The target is UPF0248 protein ENV88_05920, from Thermofilaceae.

Target sequence: MKDFFSRVLWDSSLDREKVWVRYISRGSARGYEEFTGADVLRVARDGVVVSKGSAEKYIPYHRIVEIRYGGKEGRVIFLKSEGIYGFRP

Starting minibinder: SLEEALKELKDLFKEGGDPMAVLANQFVEDMREASSKKEKKRVFEDFKEDARYLESTRSPEYKKIIKKIKKELQ

Backbone model:
């Protein structure tokens, strides 16, 4: 996961806006939130720091359940098979 | 008090850098916005889960503050 997000930051062959990420957020209305590769600020060993409005948010990799390239309807890069209760195809 | 414990946590990590400084700031803001004790407990459990693998969670100062928050929420 770290190597993928590091590539999102500095591999110009990737369109960062097309990297779509979904993660578990129990405080949100749906239990999930989203960010794009354009939101990624820094990559740590166990998670990423993303821009959220005027603030920063730390998202551990273990909360990430889905990554796609080509936006929300794009090609699957990552789909967490374990712990994906209530995941919709 | 709960507010004192939250301030202590934020102060402990204001110079700490990524990712613990970001996570602690996020947690304090979420605790202040939570409307009920039940919601505050959920925010606290989420914070502990998110911080689980960070080295700074091993410090005695962190553990003392976490115990204080737990007591204030019970």
């Amino acid at each position: 996961m770290k190597d993928f997000f590091s590539r999102v930051l500095w591999d110009s062959s990737l369109d960062r806006e097309k990297v779509w990420v979904r993660y578990i957020s129990r405080g949100s209305a749906r239990g999930y939130e989203e960010f794009t590769g354009a939101d990624v600020l820094r990559v740590a060993r166990d998670g990423v720091v993303v821009s959220k409005g005027s603030a920063e948010k730390y998202i551990p990799y273990h909360r990430i359940v889905e990554i796609r390239y080509g936006g929300k309807e794009g090609r699957v890069i990552f789909l967490k098979s374990e712990g994906i209760y209530g995941f919709r195809p | 008090s709960l507010e004192e414990a939250l301030k202590e946590l934020k102060d402990l990590f204001k110079e700490g850098g990524d990712p613990m400084a970001v996570l602690a700031n996020q947690f304090v803001e979420d605790m202040r916005e939570a409307s009920s004790k039940k919601e505050k407990k959920r925010v606290f459990e989420d914070f502990k889960e998110d911080a689980r693998y960070l080295e700074s969670t091993r410090s005695p100062e962190y553990k003392k503050i976490i115990k204080k928050i737990k007591k204030e929420l019970q």

All structures and binding changes here are computed predictions, and none has been confirmed by measurement.

We begin with D18S+E49T. Binder D18 forms a salt bridge with target R42, while binder E49 rests against target H62 and pairs with R63. The predicted direction for binding is downward. S18 finds no steady partner and T49 only grazes H62, so the lost charge pairs are a likely cause. Binder R42 also leaves target R26, and binder D46 loses target R63.

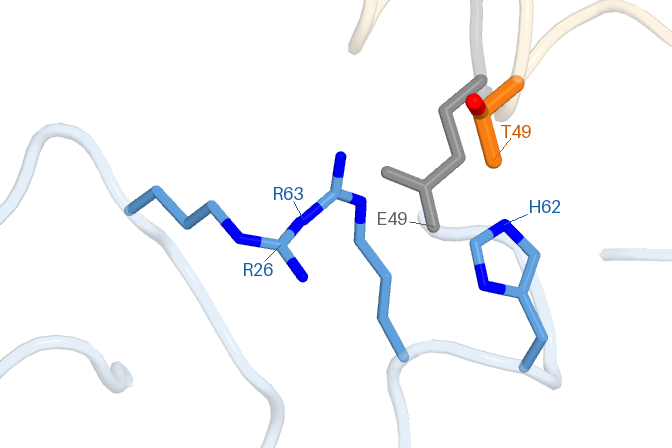
E49T beside target R26, H62 and R63, with the old side chain gray, the new one orange and target residues blue. The close-ups each come from a single predicted structure, whose polar contacts are dashed; the text follows the consensus of the predictions, so the two can differ.

Next is P19W+D50M. Binder P19 lies against target Y58, and binder D50 sits on target P60 and pairs with R63. The computed verdict is greatly reduced binding. No reliable pose emerges, so I can only suggest that tryptophan is too bulky or that R63 needs its carboxylate partner.

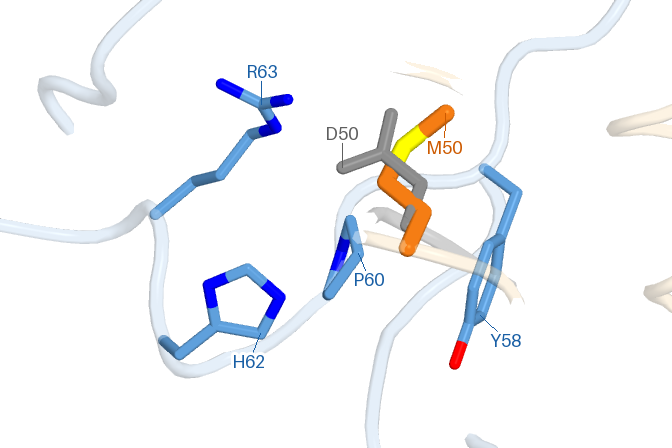
D50M laid onto the template's pose, with target Y58, P60, H62 and R63.

V22Y+Q26D changes the binder's second helix, where V22 covers the target strand from E56 to Y58, and Q26 touches K57 and hydrogen-bonds to the Y58 backbone. The predicted call is weaker binding. The complex cannot be placed with confidence. Tyrosine may crowd the strand, and aspartate lacks the amide's hydrogen-bond donor.

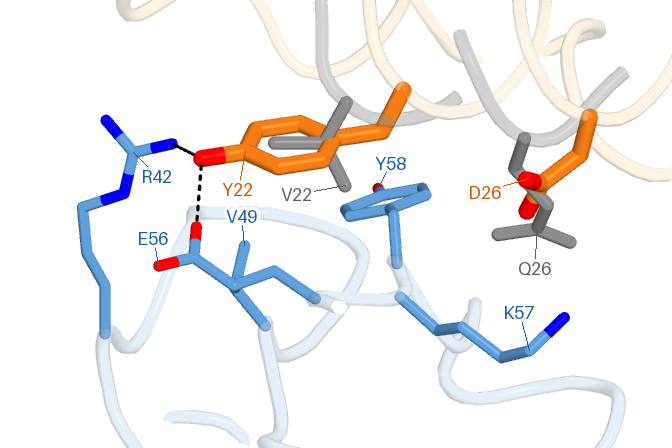
V22Y+Q26D with target R42, V49, E56, K57 and Y58.

D18E+R42A lengthens the acid facing target R42 and trims the binder's own R42, which leans on target R26. When you put these in, predicted affinity falls sharply. With no dependable pose to inspect, I cannot separate a misplaced charge from lost arginine packing.

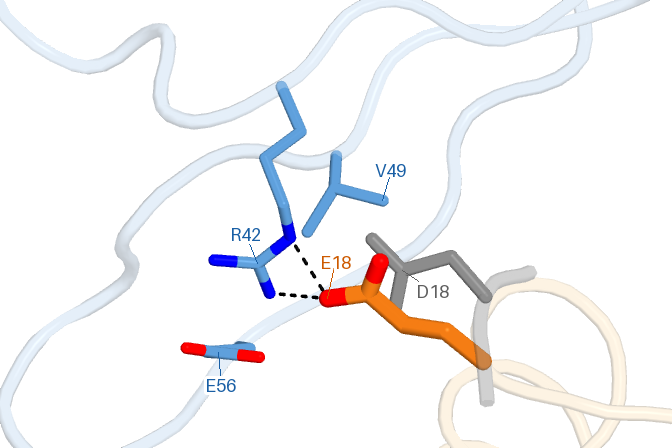
D18E with target R42, V49 and E56.

D18L+D50H replaces the binder acids that pair with target R42 and R63. This variant's modelled binding falls far short of the template's, our best design so far. Its placement is uncertain, plausibly because neither leucine nor histidine offers those arginines a negative charge.

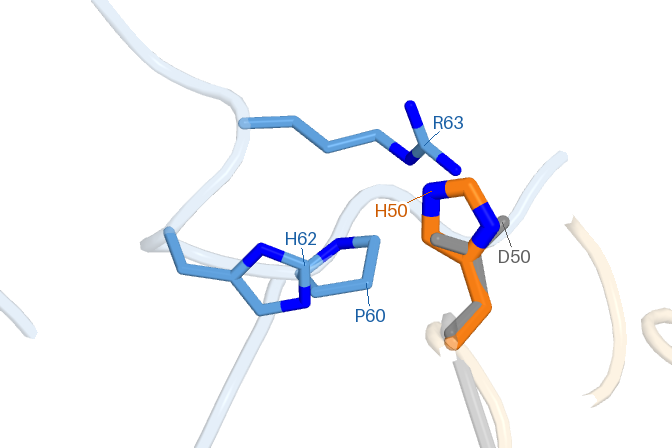
D50H laid onto the template's pose, with target P60, H62 and R63.

In E45Y+E49D, binder E45 has no steady target contact, and E49 meets target H62 and R63. Predicted binding moves in no clear direction, so the template stays. Y45 remains unengaged, while D49 keeps the R63 salt bridge and hydrogen-bonds to H62 through its backbone. Binder R52 also reaches H62. Charge may matter more than length at position 49.

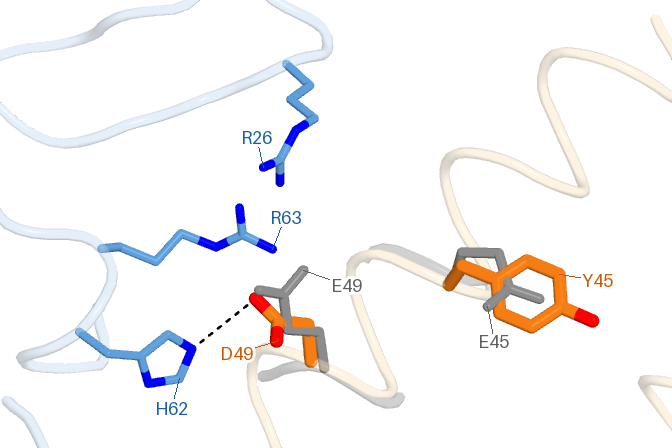
E45Y+E49D with target R26, H62 and R63.

D18Y+E45Y puts tyrosines in place of the acid paired with target R42 and the unengaged binder E45. The predicted verdict is reduced binding. Y18 settles against target R42, V49 and E56 and hydrogen-bonds to E56, while Y45 brushes target R26. That apparently fails to repay the lost R42 salt bridge and binder E49's release of target H62 and R63.

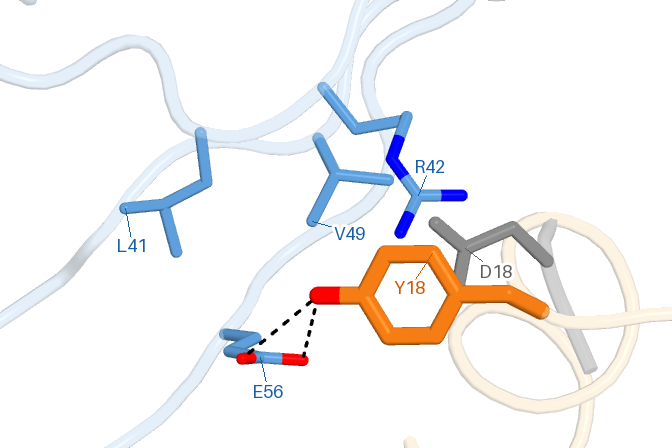
D18Y with target L41, R42, V49 and E56.

R42E+R58E reverses the charges of binder R42, which rests on target R26, and R58, a loop residue with no steady partner. The prediction calls this a loss of binding. E42 only skims target R26 and G27, and E58 stays free. Lost arginine packing may be responsible, even though binder D46 gains contacts with target R26 and R63.

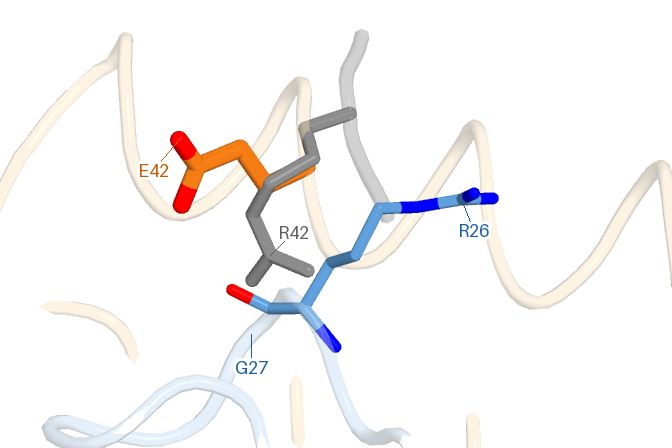
R42E with target R26 and G27.

D18L+Q26M puts hydrophobic side chains where the binder pairs with target R42 and hydrogen-bonds to the target's Y58 backbone. With these in place, expected affinity drops steeply. There is no trustworthy pose, but neither side chain is suited to those polar interactions, which probably explains it.

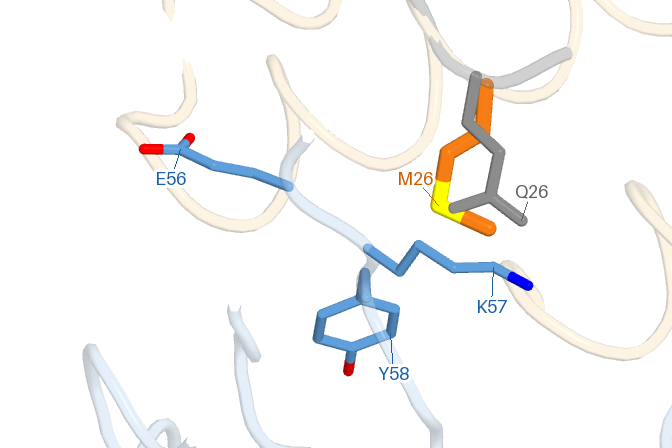
Q26M with target E56, K57 and Y58.

Q26N+Y53P shortens the amide at target K57 and Y58 and replaces a loop tyrosine that grazes target D46. The variant outperforms the template in predicted binding and takes its place. N26 hydrogen-bonds to the backbone of target E56 as well as Y58, P53 lightly meets target R45 and D46, and binder D50 gains a hydrogen bond to target H62. The shorter amide seems to suit the strand, though proline may also help by stiffening the loop.

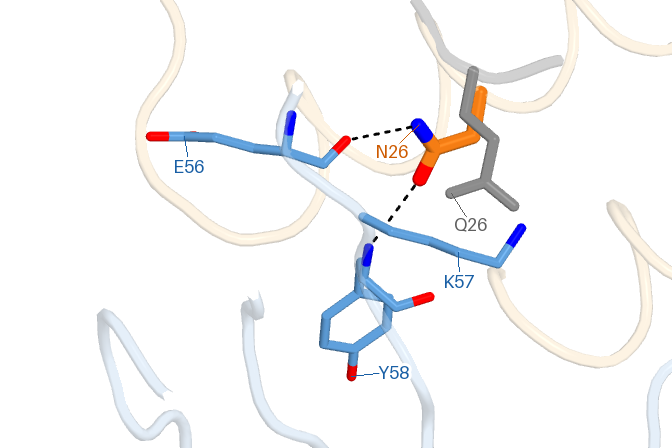
Q26N with target E56, K57 and Y58.

In E33K+L54F, binder E33 has no steady partner and L54 just reaches target Y58. The predicted direction is upward, and both mutations join the template. K33 stays free, while F54 packs against Y58, probably because the broader ring fills space that leucine leaves open. Binder P19 and P53 also settle onto target A44 and D46, respectively. Neither mutation is tested alone.

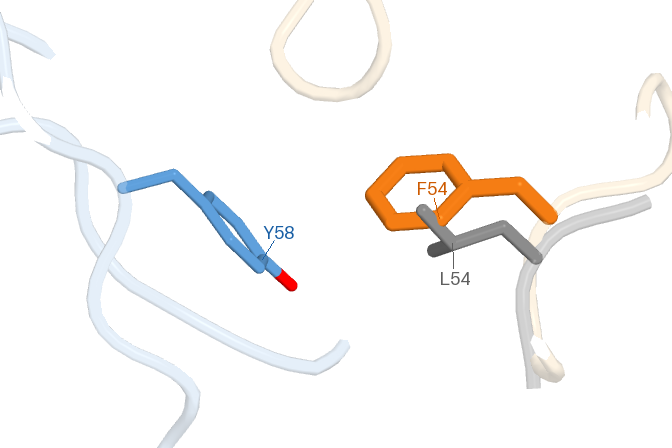
L54F with target Y58.

F13M+K68R alters the binder's first and fourth helices, at positions without steady target contact. The computed verdict is improved binding, and the pair is kept. Neither new residue engages the target, so the contacts do not explain the gain.

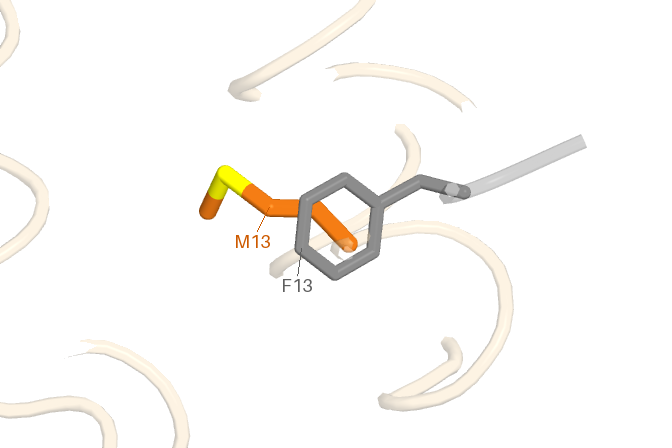
F13M, with no target residue near enough to draw.

Now take P19M+D46Q. Binder P19 nestles against target A44 and Y58, and binder D46 bridges target R26 and R63. The predicted call is much weaker binding. No pose is convincing. Glutamine gives up the charge between the arginines, and methionine may fit poorly where compact proline sits.

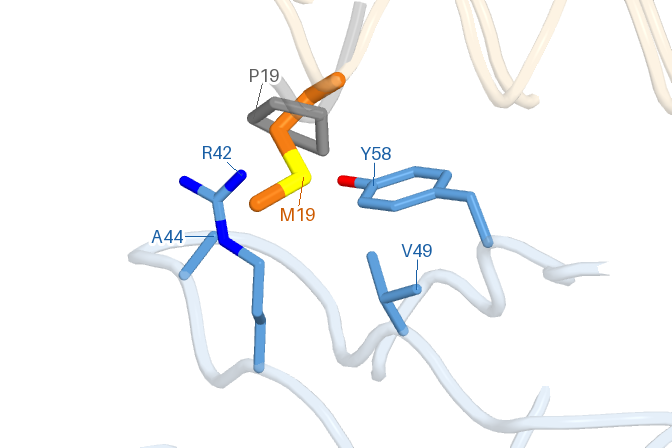
P19M with target R42, A44, V49 and Y58.

K14A+S56L changes a first-helix residue and a loop residue of the binder, neither in steady contact with the target. Put these in and modelled affinity rises, so both carry forward. A14 and L56 also stay off the interface, leaving no explanation in the contacts.

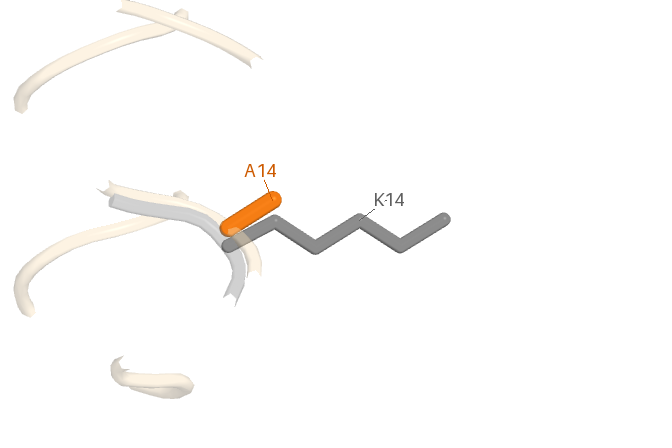
K14A, with no target residue within drawing range.

E15Q+M20E likewise involves binder residues that lack a steady target partner. This variant surpasses the template in predicted binding and replaces it. Q15 and E20 remain unengaged, but binder D50 now packs against target R63. Any effect is presumably indirect.

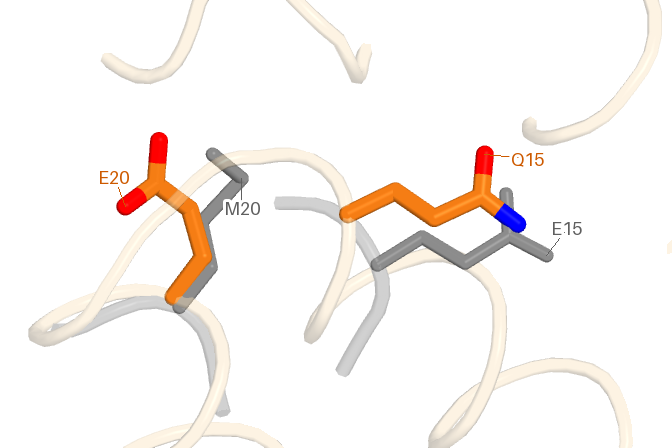
E15Q+M20E, with no target residue close enough to show.

N26Q+R42E changes the asparagine bonded to the backbone of target E56 and Y58, and the binder arginine lying on target R26. Predicted binding heads steeply downward. Q26 keeps K57 and the Y58 bond but loses E56, and E42 has no steady contact. Both losses probably matter, in keeping with earlier rounds at these positions.

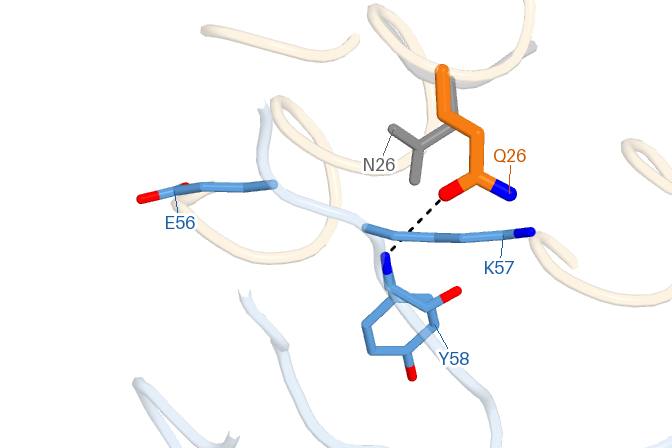
N26Q with target E56, K57 and Y58.

D18Y+P19V replaces the acid paired with target R42 and the proline on target A44 and Y58. The predicted verdict is reduced binding. Y18 again lies against target R42, V49 and E56, hydrogen-bonding to E56, and V19 touches target A44, V49 and Y58. Binder D50 loses its packing on target R63. Once more, added contact seems a poor exchange for the R42 salt bridge, though losing proline may contribute.

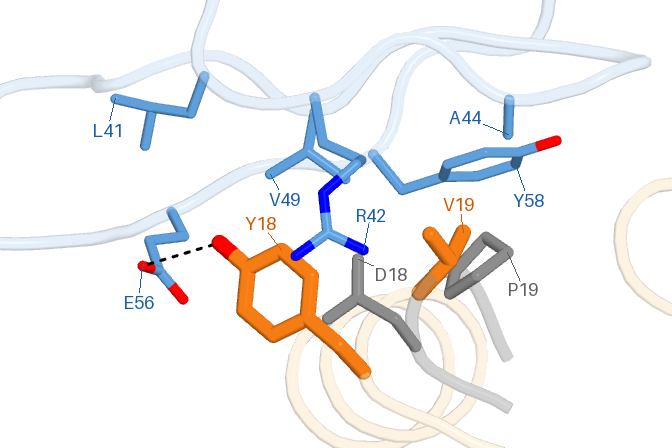
D18Y+P19V with target L41, R42, A44, V49, E56 and Y58.

The best design carries F13M+K14A+E15Q+M20E+Q26N+E33K+Y53P+L54F+S56L+K68R. It is predicted to bind far better than the start, with a confidently modelled interface.

Final sequence: SLEEALKELKDLMAQGGDPEAVLANNFVEDMRKASSKKEKKRVFEDFKEDARPFELTRSPEYKKIIKRIKKELQ

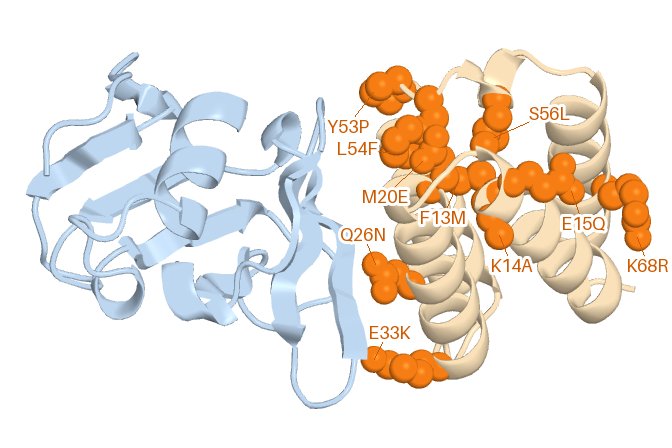
The whole final complex, with the target pale blue, the binder pale orange and side chains that differ from the start as orange spheres.

The predictions favor a binder that meets this target's arginines with acids: binder D18 at target R42, binder D46 between target R26 and R63, and binder E49 and D50 at R63, with aspartate apparently tolerated at 49. Along the target's E56 to Y58 strand, they favor compact binder residues P19 and V22, a short amide at 26 to hydrogen-bond to the backbone, and hydrophobic L23 and F54 against target Y58. Binder R42 lies on target R26, and binder P53 meets target R45 and D46. Positions off the interface are worth exploring too, although the contacts do not explain their gains.

Because the mutations come in pairs, each single-position preference is an inference. Still, the predictions argue against neutralizing the interface acids, enlarging binder positions 19 or 22, giving up the amide at 26 or replacing binder R42. They also disfavor trading the D18 salt bridge for an aromatic ring, even one that touches more of the target.